# A minibinder on a bacterial RES domain-containing protein

The surface that the binder covers on this bacterial RES domain-containing protein is built around a helix rich in leucine and alanine. Short stretches of strand and several loops surround it, mixing greasy, polar and charged side chains. The binder is a helical protein of 73 residues. All structures and binding effects described here are computed, and none has been measured.

Target sequence: MFAWRLASGRYPPLTGEGARLVGGRWNSPGRPLVYASESLALCLAECLVHVTGSLPKDYAAFKIEIRDDDIEELRLKKLKAEWEHDLVRTRTIGDEWLIKERSLALIVPSAVLPDSRNILINPQHPGAARLRVVSQQPFTFDSRLRPVR

Starting binder sequence: MLKNLTPEQAQILYHGAKQLMKMGLPEFYKVIKKLLAILIKENEGPDPKLSPEQVEEVKRLYKEVEDILEASQ

In silico complex, binder last:
């Protein structure tokens, strides 16, 4: 299966350092975690919810190949209603999966686009050497975007 | 959820969706359709965030993606 990551092209895409430093929906700070999506269009949506007024620069689209046998899935029906607002619970789930090294990758539901899925990758999992970045393309938000003031 | 977009967010989404369309990768089309639908909805009210020309282009692209997805089913 392929996962997509939209991130700075200046750094390796599979370190999980940002999530290690500040945490994310599925991890507490302290352990690296790579956040990817099932499509680059979902990556854009995930990025957009955190935009604070300036366009990202130097971003690249990374296509990551993950073996199907390396993937576990957390299905939406296993989550309580309003799970997208319960960061304590989603972080507990992700932290446990990371600590136990249950799989190289975990498919999780997207809180941003219903019925779409994100893919979590544990860069410290023993299987991390099997990951492949199969393409990297510059992704530029259009610089002709005029400030609306 | 992508709701109540600022004008800046609407412009970023509009230009980003167009770039995704130019990449021409079939695996993107279901989510591109959702993003274009959000832009259409966010511009149906009395306070549009896109120009009329941009809205017409979004509607055209939405139809194009819809036709592609239906032909592949």
């Amino acid at each position: 299966m392929f996962a997509w990551r939209l991130a700075s092209g200046r750094y390796p895409p599979l370190t999980g350092e940002g999530a290690r430093l500040v945490g994310g929906r599925w991890n507490s700070p302290g352990r690296p975690l790579v956040y990817a999506s099932e499509s680059l269009a979902l990556c854009l949506a995930e990025c957009l919810v955190h935009v604070t007024g300036s366009l990202p620069k130097d971003y690249a689209a990374f296509k990551i190949e993950i073996r199907d046998d390396d993937i576990e899935e957390l299905r939406l029906k296993k989550l309580k209603a309003e799970w997208e607002h319960d960061l304590v619970r989603t972080r507990t789930i992700g932290d446990e999966w990371l600590i136990k090294e249950r799989s190289l990758a975990l498919i999780v539901p997207s809180a941003v686009l219903p019925d779409s899925r994100n893919i979590l990758i544990n860069p410290q999992h023993p299987g991390a050497a099997r990951l492949r970045v199969v393409s990297q393309q510059p992704f530029t938000f259009d610089s002709r975007l005029r400030p609306v003031r | 959820m992508l709701k109540n977009l600022t004008p800046e967010q609407a412009q970023i989404l509009y230009h980003g969706a167009k770039q995704l369309m130019k990449m021409g990768l079939p695996e993107f089309y279901k989510v591109i359709k959702k993003l274009l639908a959000i832009l259409i909805k966010e511009n149906e009210g009395p306070d549009p965030k896109l120009s009329p020309e941009q809205v017409e282009e979004v509607k055209r692209l939405y139809k194009e993606v819809e036709d592609i997805l239906e032909a592949s089913q």

Every swap is made in the binder. Each mutant is built from, and compared with, the working design, meaning the best one so far. The starting binder has no reliably modelled position on the target.

1. S51→Y is predicted to improve binding greatly. The swap puts a large aromatic ring in place of a small hydroxyl side chain, in the loop before the binder's third helix. The tyrosine holds no lasting contact with the target in this model, so direct contacts do not explain the gain. This mutant becomes the working design.

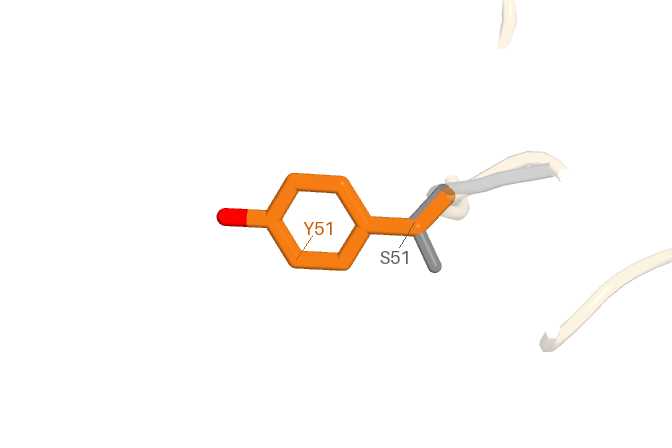
The site of S51→Y, with the old side chain gray and the new one orange; target residues, blue in these close-ups, are too distant to appear here. The close-ups each come from a single predicted structure, whose polar contacts are dashed; the text goes by what most predictions agree on, which may be fewer bonds.

2. L13→Y brings a large predicted loss. The leucine, in the binder's first helix, rests against target L44 and L48, whereas the tyrosine mutant cannot be placed on the target with confidence. A bulky ring with a polar tip probably suits this greasy patch poorly. The working design keeps L13.

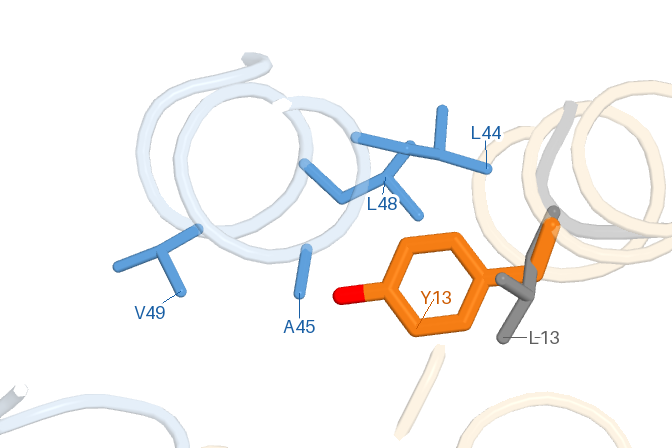
L13→Y near target L44, A45, L48 and V49, with the mutant laid onto the earlier design's pose.

3. With F28→D, computed binding goes up sharply. The phenylalanine, in the second helix, lies against target W4, S39 and L40. The aspartate instead hydrogen-bonds to the backbone of target L40 and A41, while binder L25 gains contact with target L40 and binder E27 bonds to target W4. L40 and A41 begin the target helix, where backbone NH groups lack partners, so the carboxylate probably caps the helix as a phenyl ring cannot. D28 is carried forward.

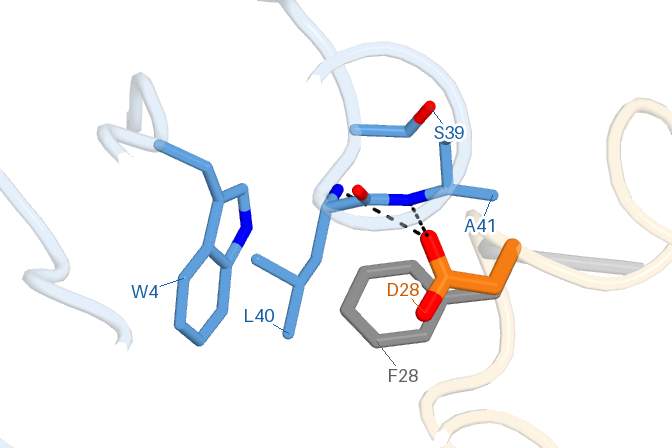
F28→D beside target W4, S39, L40 and A41.

4. The mutant with V31→I and L35→E is expected to be a much weaker binder. Both original residues, in the second helix, touch target A41. The binder now adopts a different pose, with the isoleucine against target S39 and the glutamate hydrogen-bonded to it. Losing the nonpolar cover over A41 may be the cost, but the swaps cannot be judged separately. Neither is kept.

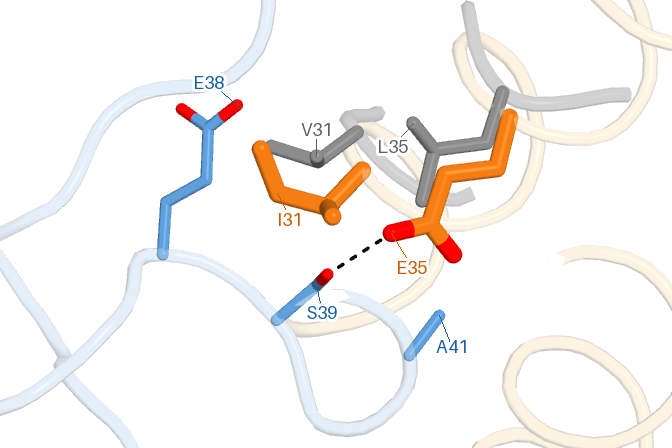
V31→I and L35→E near target E38, S39 and A41, with the old binder laid onto the new pose.

5. Together, A17→V and V31→D give a predicted gain. Position 17, in the first helix, only grazes target L44 before and after. Position 31 trades its contact with target A41 for hydrogen bonds to S39 and S116 and contact with L113, although it sits near the like charge of target E38. Binder L2 also gains a backbone hydrogen bond with target V112. The new bonds plausibly outweigh the repulsion, but neither swap can be credited alone. Both enter the working design.

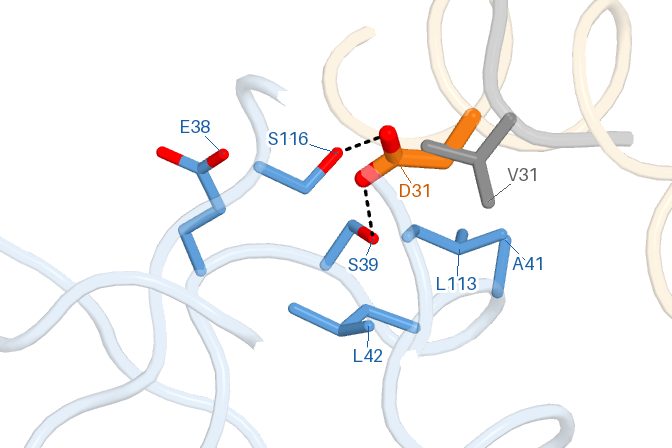
V31→D among target E38, S39, A41, L42, L113 and S116.

6. Y51→L leaves computed binding about where it is. In the working design the tyrosine now lies against target L145 and R146, and the leucine retains only L145. An aromatic ring therefore seems dispensable when another sizeable hydrophobic group takes its place. With no gain, Y51 stays.

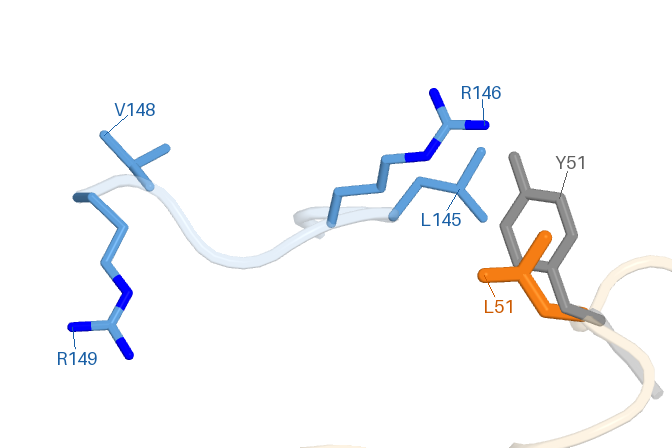
Y51→L beside target L145, R146, V148 and R149.

7. E27→D makes little predicted difference. The glutamate, in the second helix, touches target W4 and hydrogen-bonds to it. The shorter aspartate loses both interactions and merely brushes target S39, which suggests that the link to W4 contributes little. The working design is unchanged.

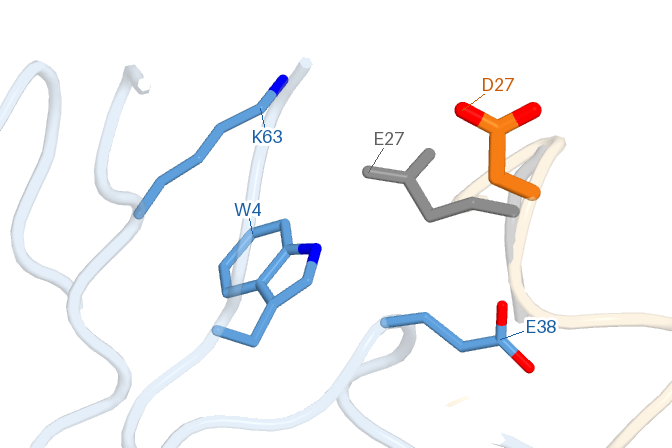
E27→D near target W4, E38 and K63.

8. Combining Q9→F with L20→M is predicted to impair binding severely. In the first helix, position 9 moves from target L48 to V51, while position 20 keeps target L40, A41 and F139 and adds L44. Elsewhere, binder L2 loses its contact with target L48 and its backbone bond to V112. The longer or bulkier side chains may unseat the helix, though the blame cannot be divided. Both swaps are dropped.

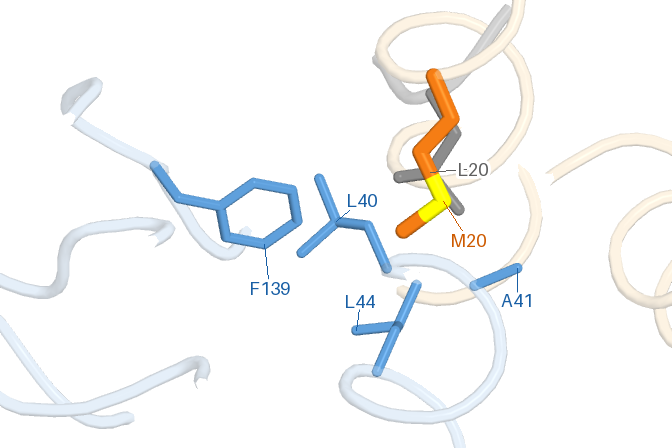
L20→M among target L40, A41, L44 and F139.

9. For Y51→F, the prediction is essentially unchanged binding. The phenylalanine keeps target L145 and R146 and also reaches V148, while binder E53 loses its salt bridge to target R146. As with leucine at this position, the tyrosine hydroxyl appears unnecessary. The swap is not adopted.

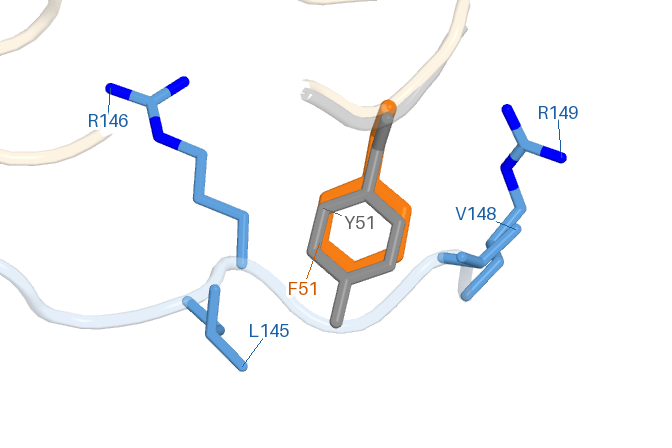
Y51→F beside target L145, R146, V148 and R149.

10. L13→Y, made this time in the present working design, sends computed binding down. The tyrosine keeps the leucine's contacts with target L44 and L48, and also touches A45 and hydrogen-bonds to its backbone. However, binder L2 and Q9 both lose target L48, and L2 loses its backbone bond to target V112. The ring seems to make its own contacts at its neighbours' expense. L13 remains.

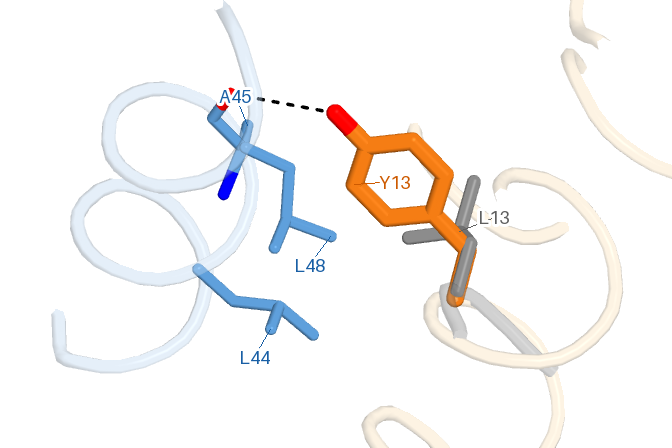
L13→Y against target L44, A45 and L48.

11. H15→Q has no clear effect on predicted binding. The histidine, in the first helix, touches target D142 and S143 and hydrogen-bonds to the backbone of R144; the glutamine keeps only D142. Binder I12 meanwhile gains contact with target V51 and F141, which may compensate. H15 is retained.

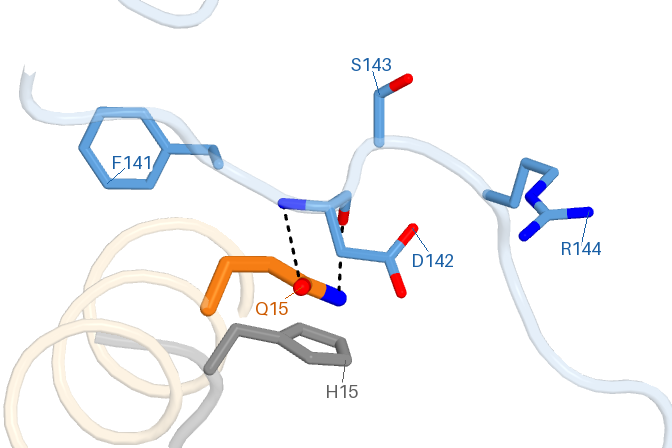
H15→Q along target F141, D142, S143 and R144.

12. The D31→E mutant is expected to bind about as well as the working design. The glutamate preserves the hydrogen bonds to target S39 and S116 and the contact with L113, and it too lies near target E38. A carboxylate can apparently reach these serines from either side-chain length. D31 stays.

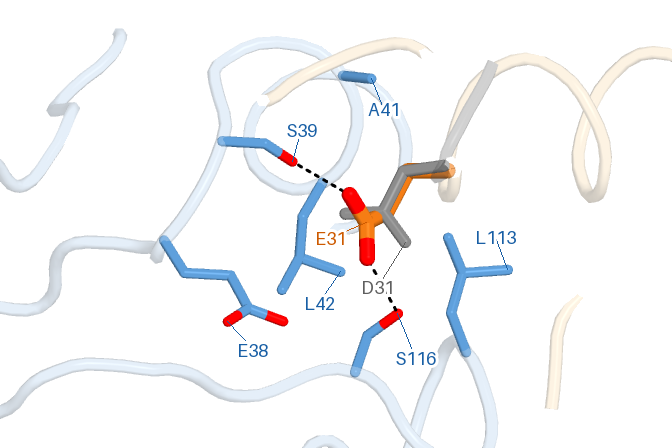
D31→E among target E38, S39, A41, L42, L113 and S116.

13. L2→F with L20→M produces a predicted loss. Near the binder's N-terminus, the phenylalanine keeps target A45 and L48 and adds side-chain contact with V49 and V112, but the backbone bond to V112 disappears. The methionine gains target L44 and gives up F139. This is the second losing mutant to contain M20, which casts suspicion on it without isolating it. Neither swap is carried forward.

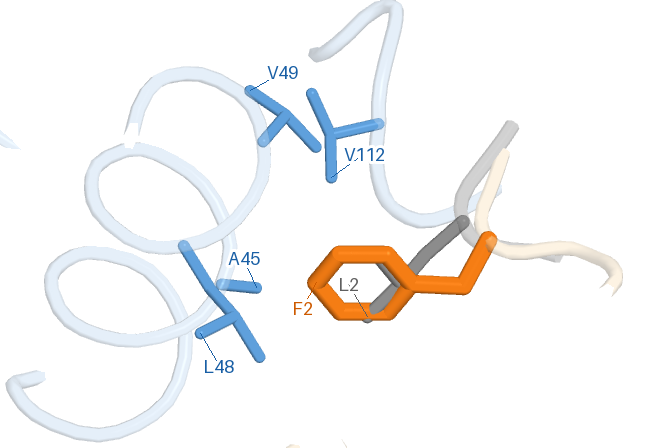
L2→F beside target A45, L48, V49 and V112.

14. After E27→M, computed binding holds roughly level. Like aspartate here, methionine loses target W4 and only skims S39. Since the charge is now gone as well, neither it nor the bond to W4 looks essential. The working design keeps E27.

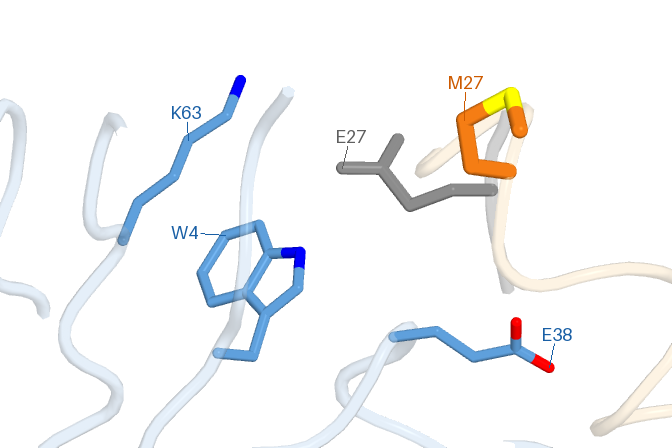
E27→M near target W4, E38 and K63.

15. The pair M1→V and E53→Q is predicted to be about neutral. The valine loses contact with target P114 but keeps the backbone hydrogen bond to A111, which needs no particular side chain. In the third helix, the glutamine gives up the salt bridge to target R146 and just grazes P147. Both swaps are set aside.

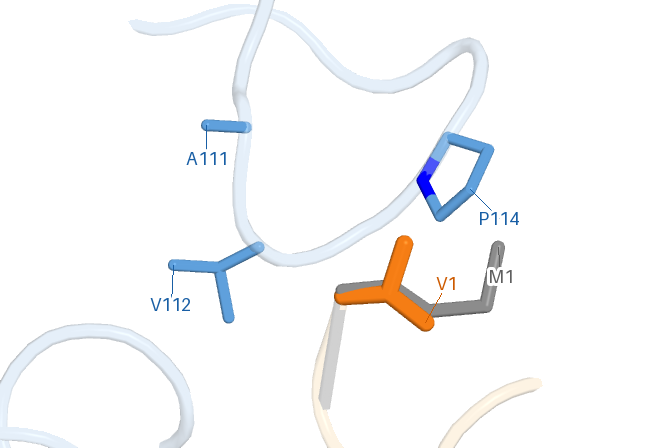
M1→V beside target A111, V112 and P114.

16. E8→Q yields no appreciable predicted gain or loss. The glutamate, in the first helix, makes only glancing contact with target G53 and S143. The glutamine settles against G53 and hydrogen-bonds to its backbone, but a bond at this edge of the site may do little more than replace one to water. E8 stays.

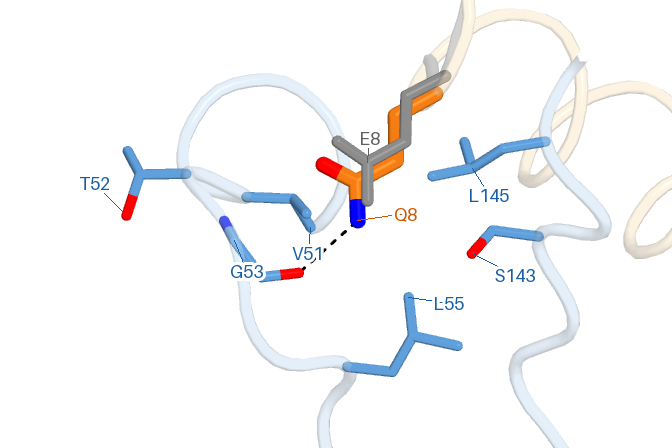
E8→Q near target V51, T52, G53, L55, S143 and L145.

17. E53→Q on its own barely moves computed binding. The salt bridge to target R146 vanishes, and the glutamine finds no stable partner on the target. The ion pair thus appears to be worth little, as is common for charges exposed to solvent. The working design remains as it is.

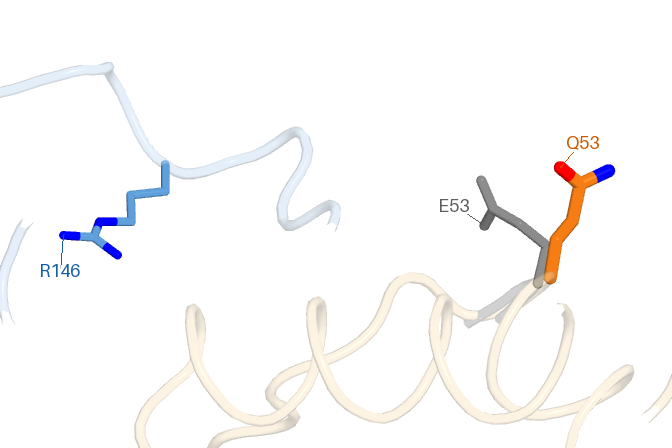
E53→Q beside target R146.

18. With H15→E and P52→F, predicted binding is much the same. The glutamate, like glutamine before it, touches target D142 but loses S143 and the backbone bond to R144. Position 52, at the start of the third helix, has no persistent target contact as either residue. Both positions seem tolerant, and neither swap is kept.

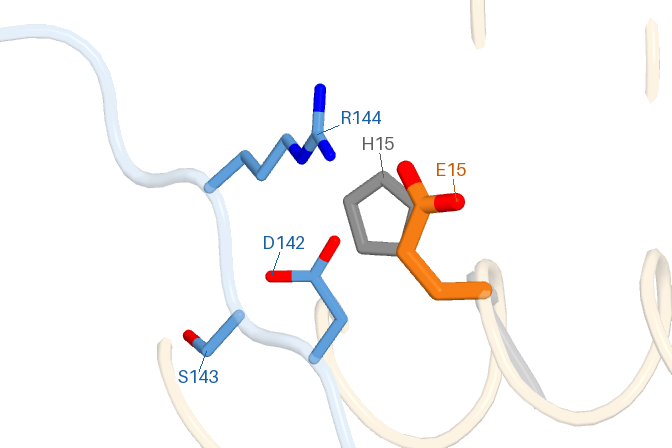
H15→E along target D142, S143 and R144.

19. L20→Y is predicted to impair binding greatly. The tyrosine keeps the leucine's contacts with target L40, A41 and F139 and adds L44, while binder H15 loses target S143 and binder E53 loses target R146. Those losses also occur in neutral mutants, so they are an unlikely cause. More probably the hydrophobic pocket fits leucine closely and accommodates a larger, polar-tipped ring poorly, which agrees with the losses in both methionine mutants. L20 is retained.

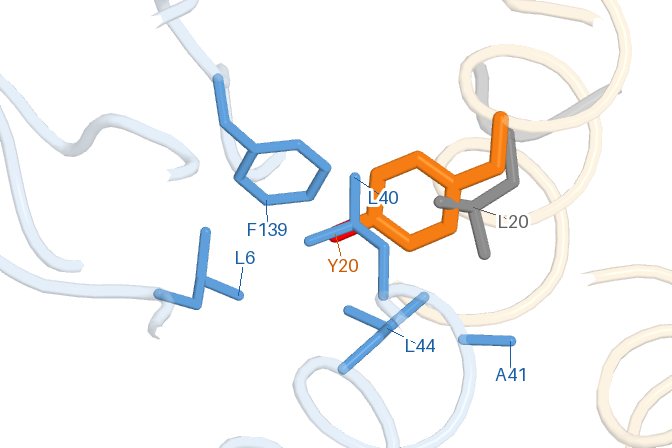
L20→Y among target L6, L40, A41, L44 and F139.

The best design overall is mutant 5, which carries S51→Y, F28→D, A17→V and V31→D. It is expected to be a far stronger binder than the starting sequence, and its interface is modelled with confidence.

Final binder sequence: MLKNLTPEQAQILYHGVKQLMKMGLPEDYKDIKKLLAILIKENEGPDPKLYPEQVEEVKRLYKEVEDILEASQ

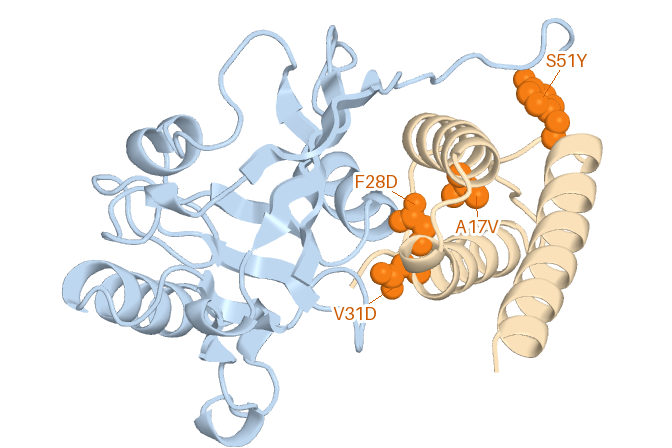
The whole final complex, with the target pale blue, the binder pale orange and the side chains that differ from the start shown as orange spheres.

On this target, the predictions favor a closely fitted aliphatic core. Binder L13 lies against target L44 and L48, and binder L20 against target L40, A41 and F139. Binder L2, I12 and L35 extend the nonpolar cover, and the backbone at binder positions 1 and 2 bonds to target A111 and V112.

Beside that core, the predictions favor carboxylates placed against hydrogen-bond donors. Aspartate at binder position 28 meets the backbone at the start of the target helix, and aspartate or glutamate at 31 meets target S39 and S116. At binder position 51, near target L145, tyrosine, phenylalanine and leucine serve about equally. Binder positions 8, 15, 27 and 53 tolerate the swaps tried, even when a hydrogen bond or salt bridge is lost.

The main thing to avoid is tyrosine at binder position 13 or 20, where added contacts come with weaker predicted binding. Methionine at 20, phenylalanine at 2 or 9, isoleucine at 31 and glutamate at 35 are also suspect, though each appears only in paired swaps.